Scientist: The target is a NUDIX domain-containing protein from Marinilabiliaceae: MDGSFNIRVYGLCVREGYILLSDEVFQGIEMTKFPGGGLEYGEGTVACLHREFEEERIGKVRSLTHYYTTDFFQAALFFEKTQLLSIYYLVDVEPRADFPVCNRAQFSLGSGGQQLRWVRLQELRAEDLTFPIDRKVVELLQSDAALLS

The starting design is an 82-residue minibinder: DKNAEIIEILNNFQEAYSAGDKAAAREYLKQFLPFDKEDLLHVIGVYAMDGGGRELTEEERAKIRKSYQAFLKQYGVTDEDQ

Backbone model:
């Protein structure tokens, strides 16, 4: 095997100037990400996003449009011959629950927990997201005037 | 928070490494030295999987440990750089 890909698919749920964030705790480590997850063999990226949103109990995806795919090499640091590829869709979702509007990260459910929250897109800073690819996406979103209103 | 601090150093190292900036990458590697090694390797394992996935096996943890030590050696980083 000459190398492998870790392919991630995420939803940018923008509604009335707000965007949905996911505060997650995995193995005791707190992080803030966009909702989504890993592509599994046997599904396309659209099917993956639908599956992840159902599994995470976010809601029904009504429509989606490709927004960004990472266009640079990103190694999975310290893993042998593995690289990341991240794909982002703008998503129109019918939420299953009223998630709170909250500017502060929420990690109260502990390890394995996920807590979704709305934040005002105009106020979102790149540093509010934990990982570099998500931070770049925040910068792209902040430059998109149609999404800020 | 110790984990958040390690993640920020990992973010900086990732950027330097991807850009081929060996001098910057070396300086970020030195910033890992004060941390407890078990804590560091745990965060590395989670970070490398983009914050998710499955729990790593002991064999996988050993490979990451070996890779991390190889990076330190490749960049000339030793315990004396603390």
């Amino acid at each position: 095997m000459d190398g492998s890909f870790n392919i991630r698919v995420y939803g940018l749920c923008v509604r009335e100037g707000y965007i949905l964030l996911s505060d997650e705790v995995f193995q005791g480590i707190e992080m803030t990400k966009f909702p989504g997850g890993g592509l599994e063999y046997g599904e396309g990226t659209v099917a993956c996003l639908h599956r992840e949103f159902e599994e995470e109990r976010i809601g029904k995806v009504r429509s989606l449009t490709h927004y960004y795919t990472t266009d640079f090499f990103q190694a999975a640091l310290f893993f042998e011959k593995t690289q990341l590829l991240s794909i982002y869709y703008l998503v129109d979702v019918e939420p299953r629950a009223d998630f709170p509007v909250c500017n502060r990260a929420q990690f109260s459910l502990g390890s394995g927990g996920q807590q979704l929250r709305w934040v005002r897109l105009q106020e979102l800073r790149a540093e509010d997201l934990t990982f570099p690819i998500d931070r770049k996406v925040v910068e792209l979103l902040q430059s998109d005037a149609a999404l800020l209103s | 928070d110790k984990n958040a601090e390690i993640i920020e150093i990992l973010n900086n190292f990732q950027e330097a490494y991807s850009a081929g900036d060996k001098a910057a990458a070396r300086e970020y590697l030195k910033q890992f030295l004060p941390f407890d090694k078990e804590d560091l390797l745990h965060v590395i394992g989670v970070y490398a999987m983009d914050g998710g996935g499955r729990e790593l096996t002991e064999e996988e943890r050993a490979k990451i440990r070996k890779s991390y030590q190889a990076f330190l050696k490749q960049y000339g980083v030793t315990d004396e750089d603390q």

Where do they meet?

Colleague: Binder helices 3 and 4 gather around a hydrophobic target loop carrying Leu77, Phe78 and Phe79. Helix 3 also covers target Phe26, Ile29 and Phe131, and the loop after it reaches target Arg8, Tyr10 and Lys33. Helix 1 runs along target Leu77, Thr130, Pro132 and Arg135. All structures and binding outcomes here are computed, not measured.

Scientist: The starting design is our reference, and mutations always refer to the binder. What does Leu10Asn do in helix 1?

Colleague: Predicted binding is reduced. Leu10 grazes target Leu77 and Phe78, while Asn grazes only Phe78, and binder Ser67 loses its hydrogen bond to the Phe78 backbone. A polar amide probably suits this greasy edge poorly.

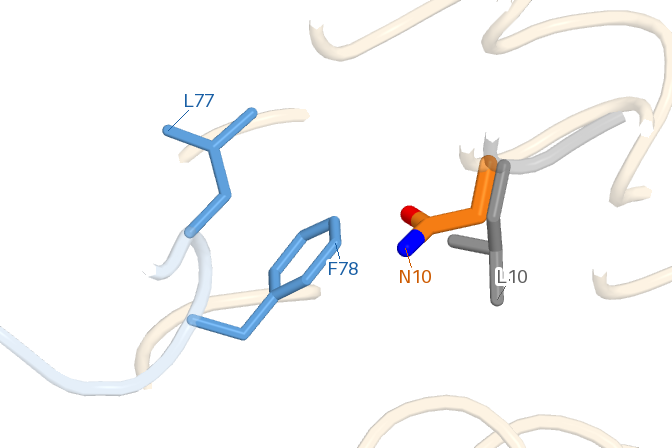
Leu10Asn beside target Leu77 and Phe78, with the old side chain gray, the new one orange and target residues blue. Here and below, any dashes link polar atoms that lie close in one sampled model; only those that persist from model to model count as bonds in the text.

Scientist: And Asn11Gln + Ala48Ile, in helices 1 and 3?

Colleague: That ranks lower. Gln11 still rests on target Pro132 but lacks Asn11's hydrogen bond to the Thr130 backbone. Ile48 meets target Ala76 and Phe79, as Ala did. Either the missing bond or the added bulk could be responsible.

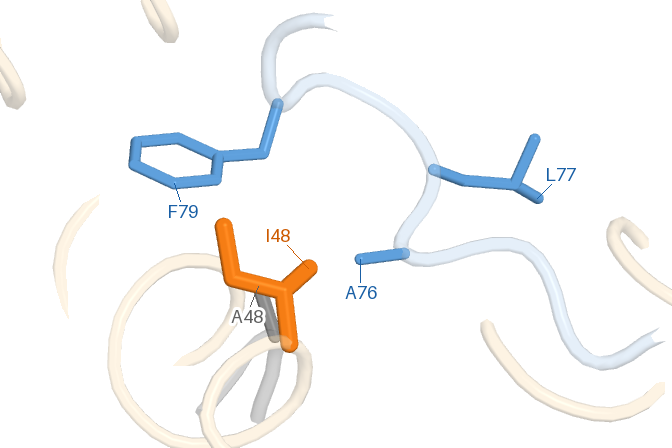
Ala48Ile with target Ala76, Leu77 and Phe79.

Scientist: What about Tyr68Trp + Phe71Met in helix 4?

Colleague: Predicted binding is essentially unchanged, so the reference stays. Both positions lie against target Phe78 before and after, suggesting that its ring accepts varied neighbors.

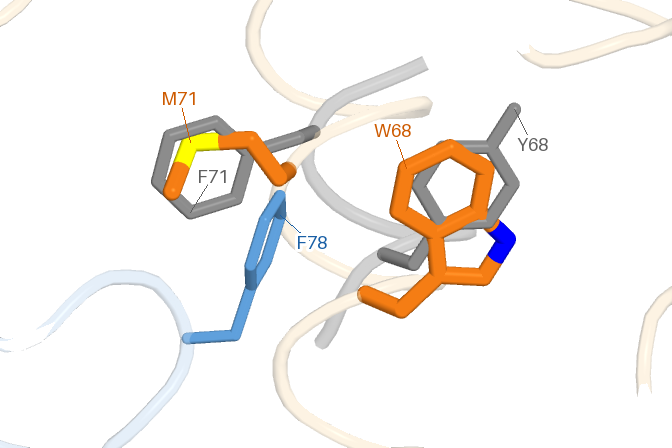
Tyr68Trp + Phe71Met around target Phe78.

Scientist: Met49Val, at the end of helix 3?

Colleague: It ranks about level. The shorter Val barely reaches target Phe79, which Met leans on. Helix 1 gains some contacts and loses others, with no apparent net benefit.

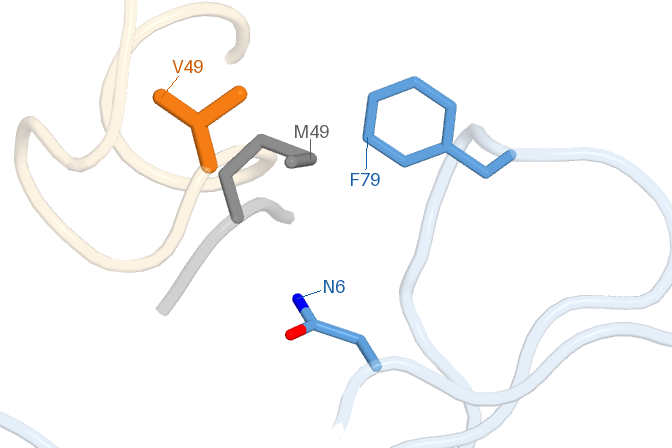
Met49Val with target Asn6 and Phe79.

Scientist: How does Ile7Gln + Gly53Arg + Leu56Ile fare?

Colleague: The predicted effect is negative. Gln7 trades target Thr130 for Ile29 and a hydrogen bond to the Glu30 backbone. Arg53 forms salt bridges with target Glu24, Glu52 and Glu56, where Gly only skimmed Phe26. But Ile56 lets go of target Phe79, and binder Asp50 loses its salt bridge to Lys33. The new charge pairs apparently don't cover the losses.

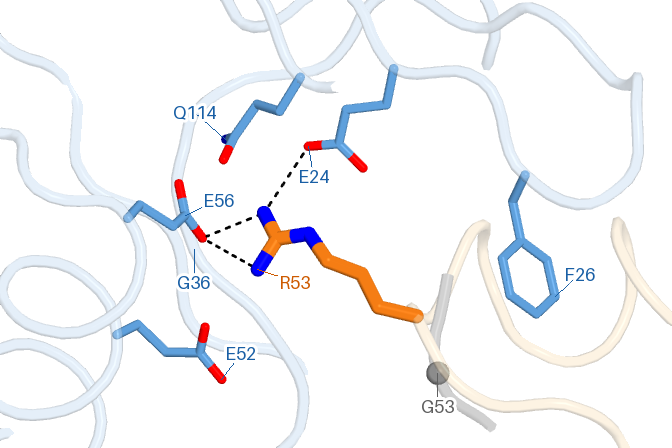
Gly53Arg near target Glu24, Glu52 and Glu56, with the old binder laid onto the new pose.

Scientist: Next is Val46Glu + Tyr47Glu, within helix 3.

Colleague: This is expected to be a much weaker binder. Glu46 stays against target Phe26 and Ile29 but loses Gln27, and Glu47 takes Tyr's place against Phe131. Carboxylates give up favorable hydration on such a nonpolar surface, which likely explains the drop.

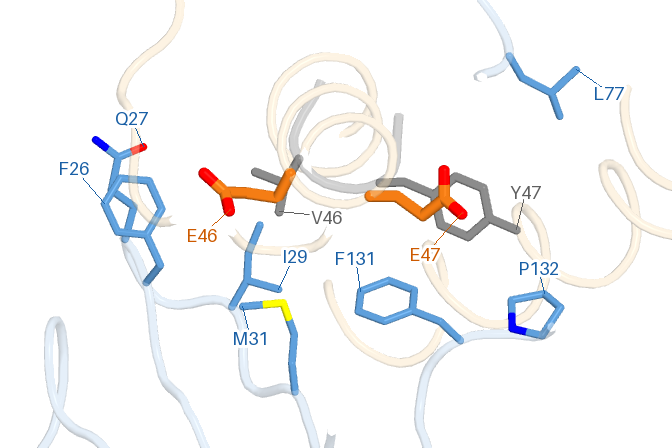
Val46Glu + Tyr47Glu with target Phe26, Ile29 and Phe131.

Scientist: And Phe71His on its own?

Colleague: Predicted binding is improved, and this becomes the reference. His sits against target Phe78 just as Phe did, offering a smaller, more polar ring. The contacts don't explain the gain.

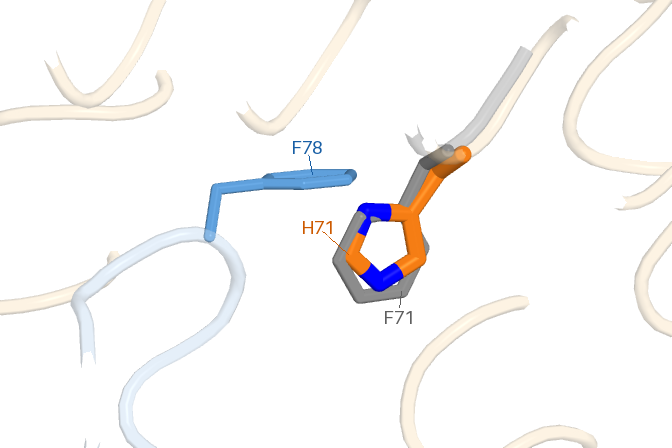
Phe71His beside target Phe78.

Scientist: What follows from Ile7Val + Val46Leu + Gly51His?

Colleague: It ranks far lower. Val7 loses Ile's firm contact with target Thr130. Leu46 keeps target Phe26 and Ile29, while His51 presses on Phe131, which Gly only brushed. Binder Tyr47 leaves target Leu77, and the Asp50 salt bridge to Lys33 goes. Crowding is plausible, but no mutation is isolated.

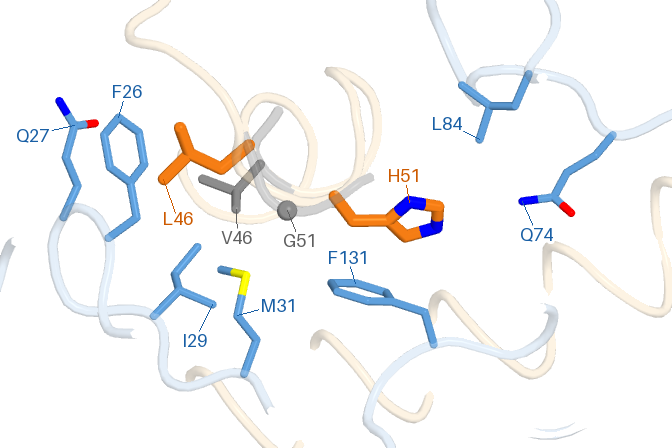
Val46Leu + Gly51His with target Phe26, Ile29, Met31 and Phe131.

Scientist: Gln14Val + Ile64Met, in helices 1 and 4?

Colleague: The predicted effect is neutral. Val14 keeps target Leu77 but gives up Gln74 and the hydrogen bond to the Ala75 backbone. Met64 touches target Phe78 as well as Phe79. Gain and loss may cancel, or both may be minor.

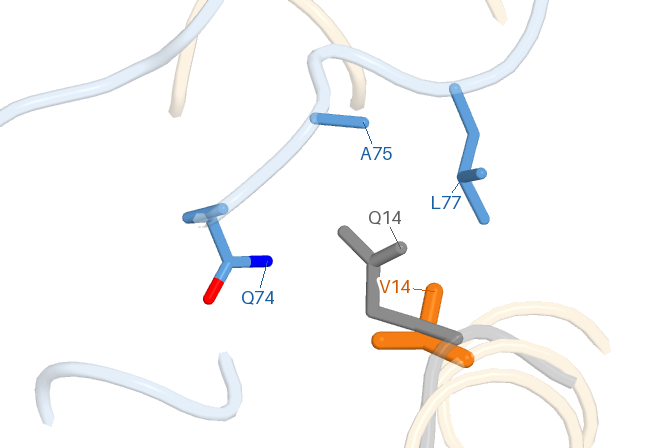
Gln14Val with target Gln74, Ala75 and Leu77.

Scientist: How about Glu8Phe + Leu10Ile, both in helix 1?

Colleague: The pair is predicted to destabilize the complex. Glu8's salt bridge to target Arg135 disappears, as does Leu10's light touch on Leu77 and Phe78. Neither replacement finds a lasting partner, so both losses may count.

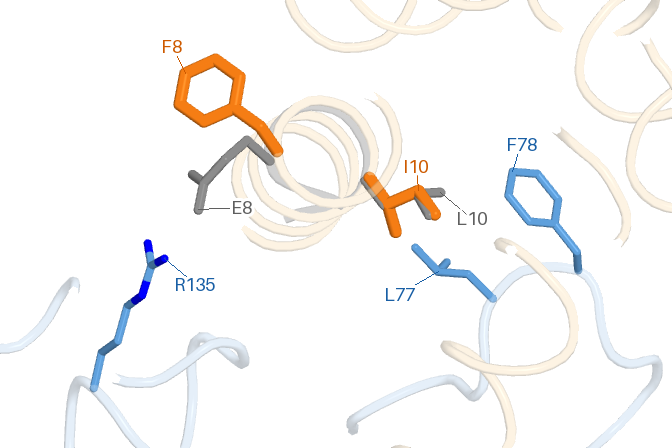
Glu8Phe + Leu10Ile with target Leu77, Phe78 and Arg135.

Scientist: What happens with His42Asn + Met49Arg + Asp50Gly, in and just after helix 3?

Colleague: It ranks higher and is the new reference. Asn42 loses His's hydrogen bond to the target Gln27 backbone and only skims Gln27 and Ile29. Arg49 lies along target Phe79, as Met did. Gly50 gives up Asp's salt bridges with target Arg8 and Lys33, but its backbone hydrogen-bonds to Tyr10, and binder Gly51's backbone now bonds to Lys33. Binder Val46 also gains target Met31. A more flexible loop may settle better against the strands, though the credit is shared.

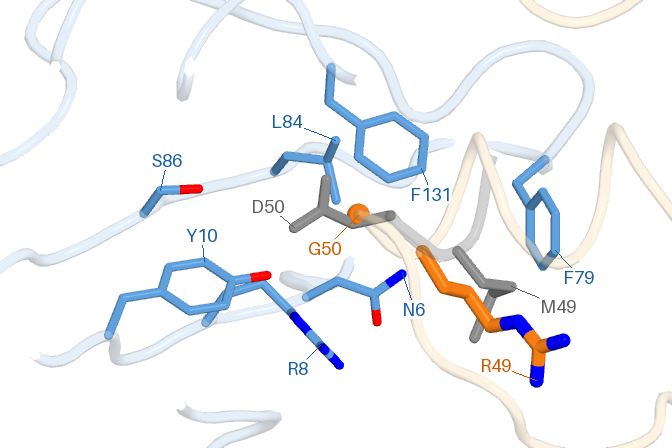
Met49Arg + Asp50Gly with target Arg8, Tyr10 and Phe79.

Scientist: Then Asn3Gln + His71Leu?

Colleague: Predicted binding is sharply reduced. Gln3 still touches target Ile29 but lacks Asn3's hydrogen bond to the Gly28 backbone. Leu71 keeps target Phe78, while binder Tyr47 slips off Leu77 and Pro132. Losing the bond, the histidine or both could matter.

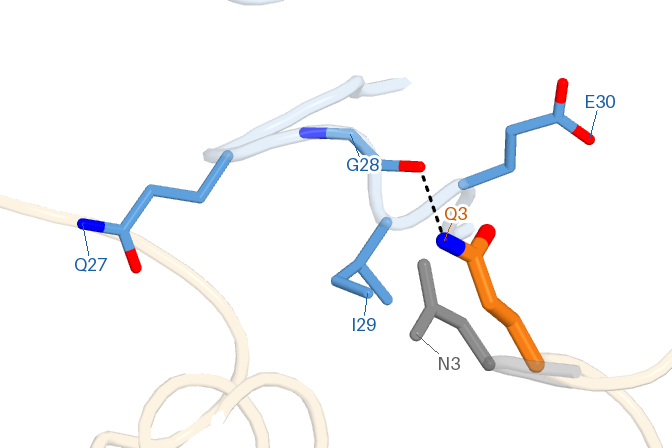
Asn3Gln with target Gly28 and Ile29.

Scientist: What does Ile44Met do in helix 3?

Colleague: It is expected to be a weaker binder. Either side chain contacts target Phe78, but binder Gly50 loses its backbone bond to Tyr10. Perhaps the stiffer, branched Ile holds the helix and following loop in place.

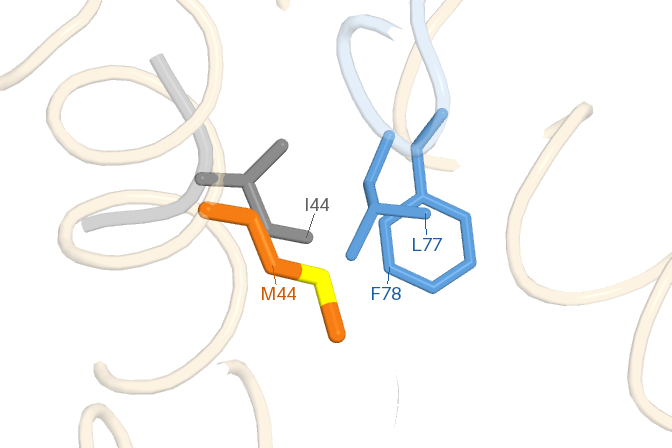
Ile44Met with target Leu77 and Phe78.

Scientist: And Val43Ile + Ala48Ile, in the same helix?

Colleague: The predicted effect is strongly negative. Ile43 stays on target Ile29. Ile48 adds target Leu77 and a backbone hydrogen bond to Asn6, yet binder Tyr47 loses Leu77 and Arg49 loses Phe79. The extra bulk seems to displace neighbors.

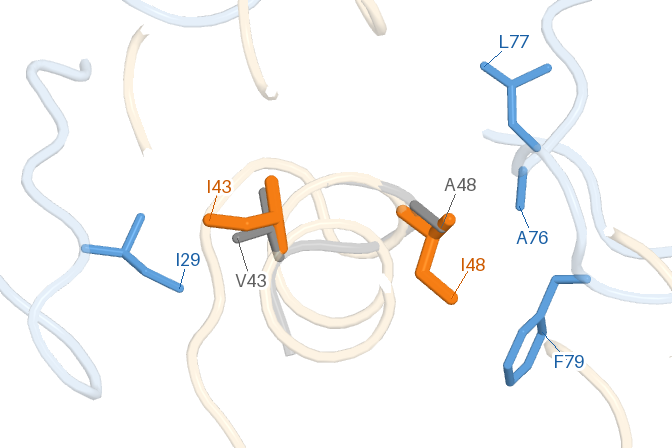
Val43Ile + Ala48Ile with target Ile29, Ala76, Leu77 and Phe79.

Scientist: What about Ala48Phe alone?

Colleague: It ranks lower. Phe48 also gains target Leu77 and the backbone bond to Asn6, while binder Tyr47 loses Leu77 and Pro132, and Gly50 swaps Tyr10 for Lys33. With this mutation isolated, limited room at position 48 is a reasonable inference.

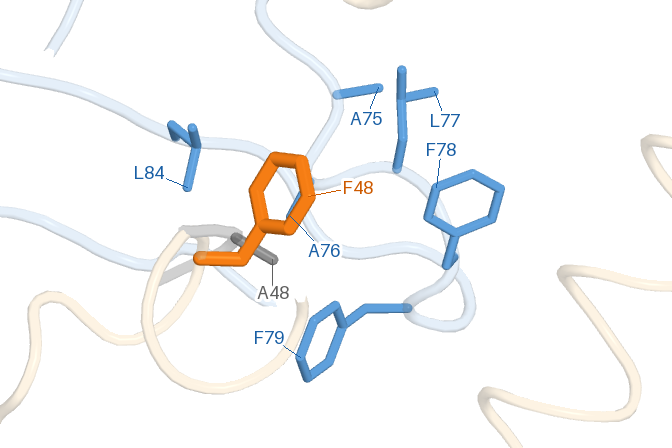
Ala48Phe against the target loop from Ala75 to Phe79.

Scientist: And Ala48Ser + Gly52Ala?

Colleague: This is predicted to stabilize the complex, and becomes the reference. Ser48 keeps target Ala76 and Phe79, adds Leu77 and hydrogen-bonds to its backbone, although binder Tyr47 loses Leu77. Ala52, like Gly, only grazes target Arg8. A small hydroxyl satisfying the loop's backbone is the likelier cause, but Ala52 may contribute.

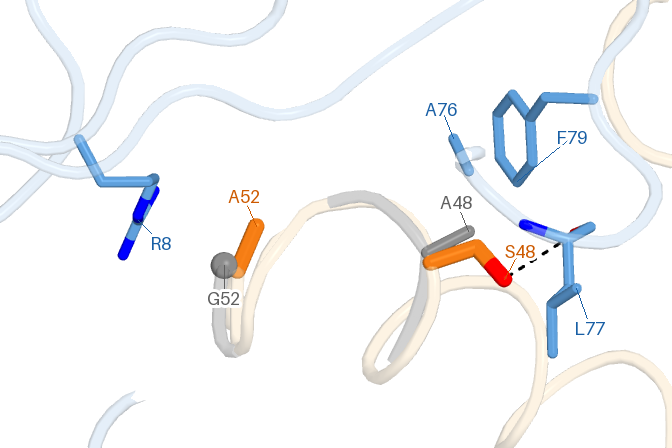
Ala48Ser + Gly52Ala with target Arg8, Ala76, Leu77 and Phe79.

Scientist: How does Phe13Met + Ile64Phe do, in helices 1 and 4?

Colleague: Predicted binding is reduced. Met13 keeps target Phe78 but loses Leu77. Phe64 reaches target Phe78 as well as Phe79, while binder Arg49 loses Phe79. Thinner cover over Leu77 or crowding by the new ring could explain it.

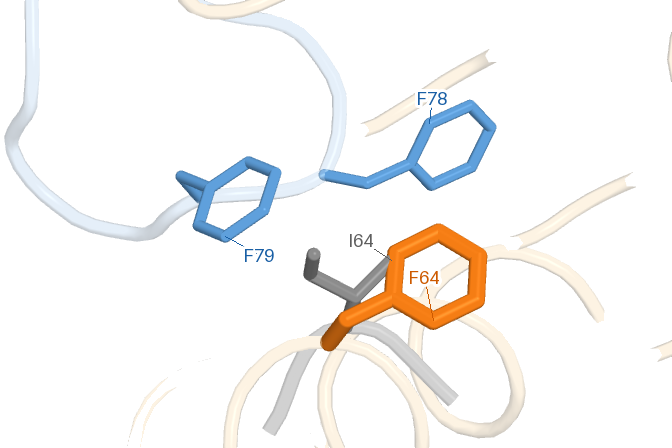
Ile64Phe with target Phe78 and Phe79.

Scientist: Ser67Phe, in helix 4?

Colleague: Predicted binding is about the same, so it isn't kept. Ser's hydrogen bond to the target Phe78 backbone gives way to a ring spanning Phe78, Phe79 and Glu80, seemingly an even trade.

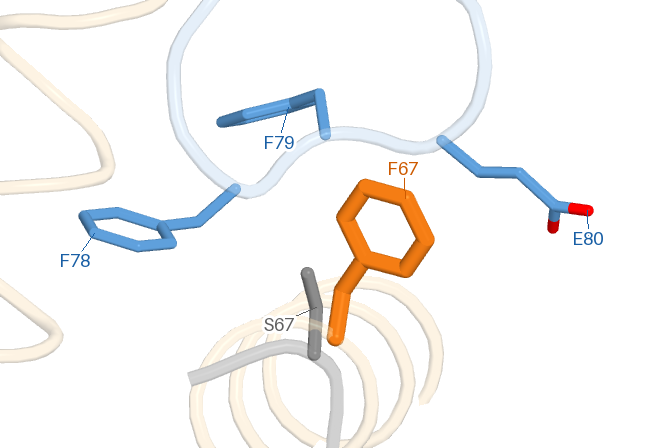
Ser67Phe with target Phe78, Phe79 and Glu80.

Scientist: And Glu55Ala, in the loop before helix 4?

Colleague: The predicted effect is neutral, leaving the reference in place. Both side chains merely skirt target Phe26 and Gln27, so this position probably contributes little.

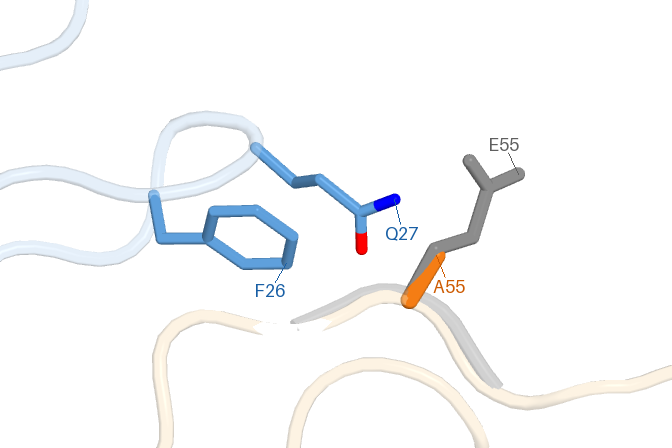
Glu55Ala near target Phe26 and Gln27.

Scientist: Which design is best overall?

Colleague: The one carrying His42Asn + Ala48Ser + Met49Arg + Asp50Gly + Gly52Ala + Phe71His. It ranks far higher than the start, with a confidently predicted interface: DKNAEIIEILNNFQEAYSAGDKAAAREYLKQFLPFDKEDLLNVIGVYSRGGAGRELTEEERAKIRKSYQAHLKQYGVTDEDQ

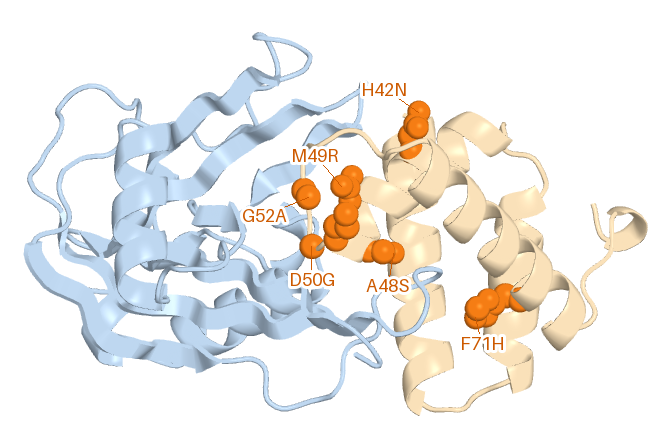
The final complex, with the target pale blue, the binder pale orange and side chains that differ from the start as orange spheres.

Scientist: So what does this target want from a binder?

Colleague: The predictions favor enclosing target Leu77, Phe78 and Phe79 with nonpolar and aromatic side chains: binder Phe13, Ile44, Ile64 and Tyr68, with His preferred over Phe at 71. Binder Val43, Val46 and Tyr47 cover the hydrophobic surface of target Phe26, Ile29, Met31 and Phe131.

Around that core, they favor short polar side chains that reach the target's backbone: binder Asn3 to Gly28, Asn11 to Thr130 and Ser48 to Leu77. Binder Glu8 pairs with target Arg135, and glycines at 50 and 51 offer backbone bonds to target Tyr10 and Lys33. Several of these preferences rest on combined mutations, so they are tentative. Binder positions 49, 55 and 67 look more forgiving.

The predictions argue against bulk at binder position 48, acidic residues at 46 and 47 together, Asn at 10 and Met at 44. Be wary, too, of any larger side chain that gains contacts by dislodging its neighbors.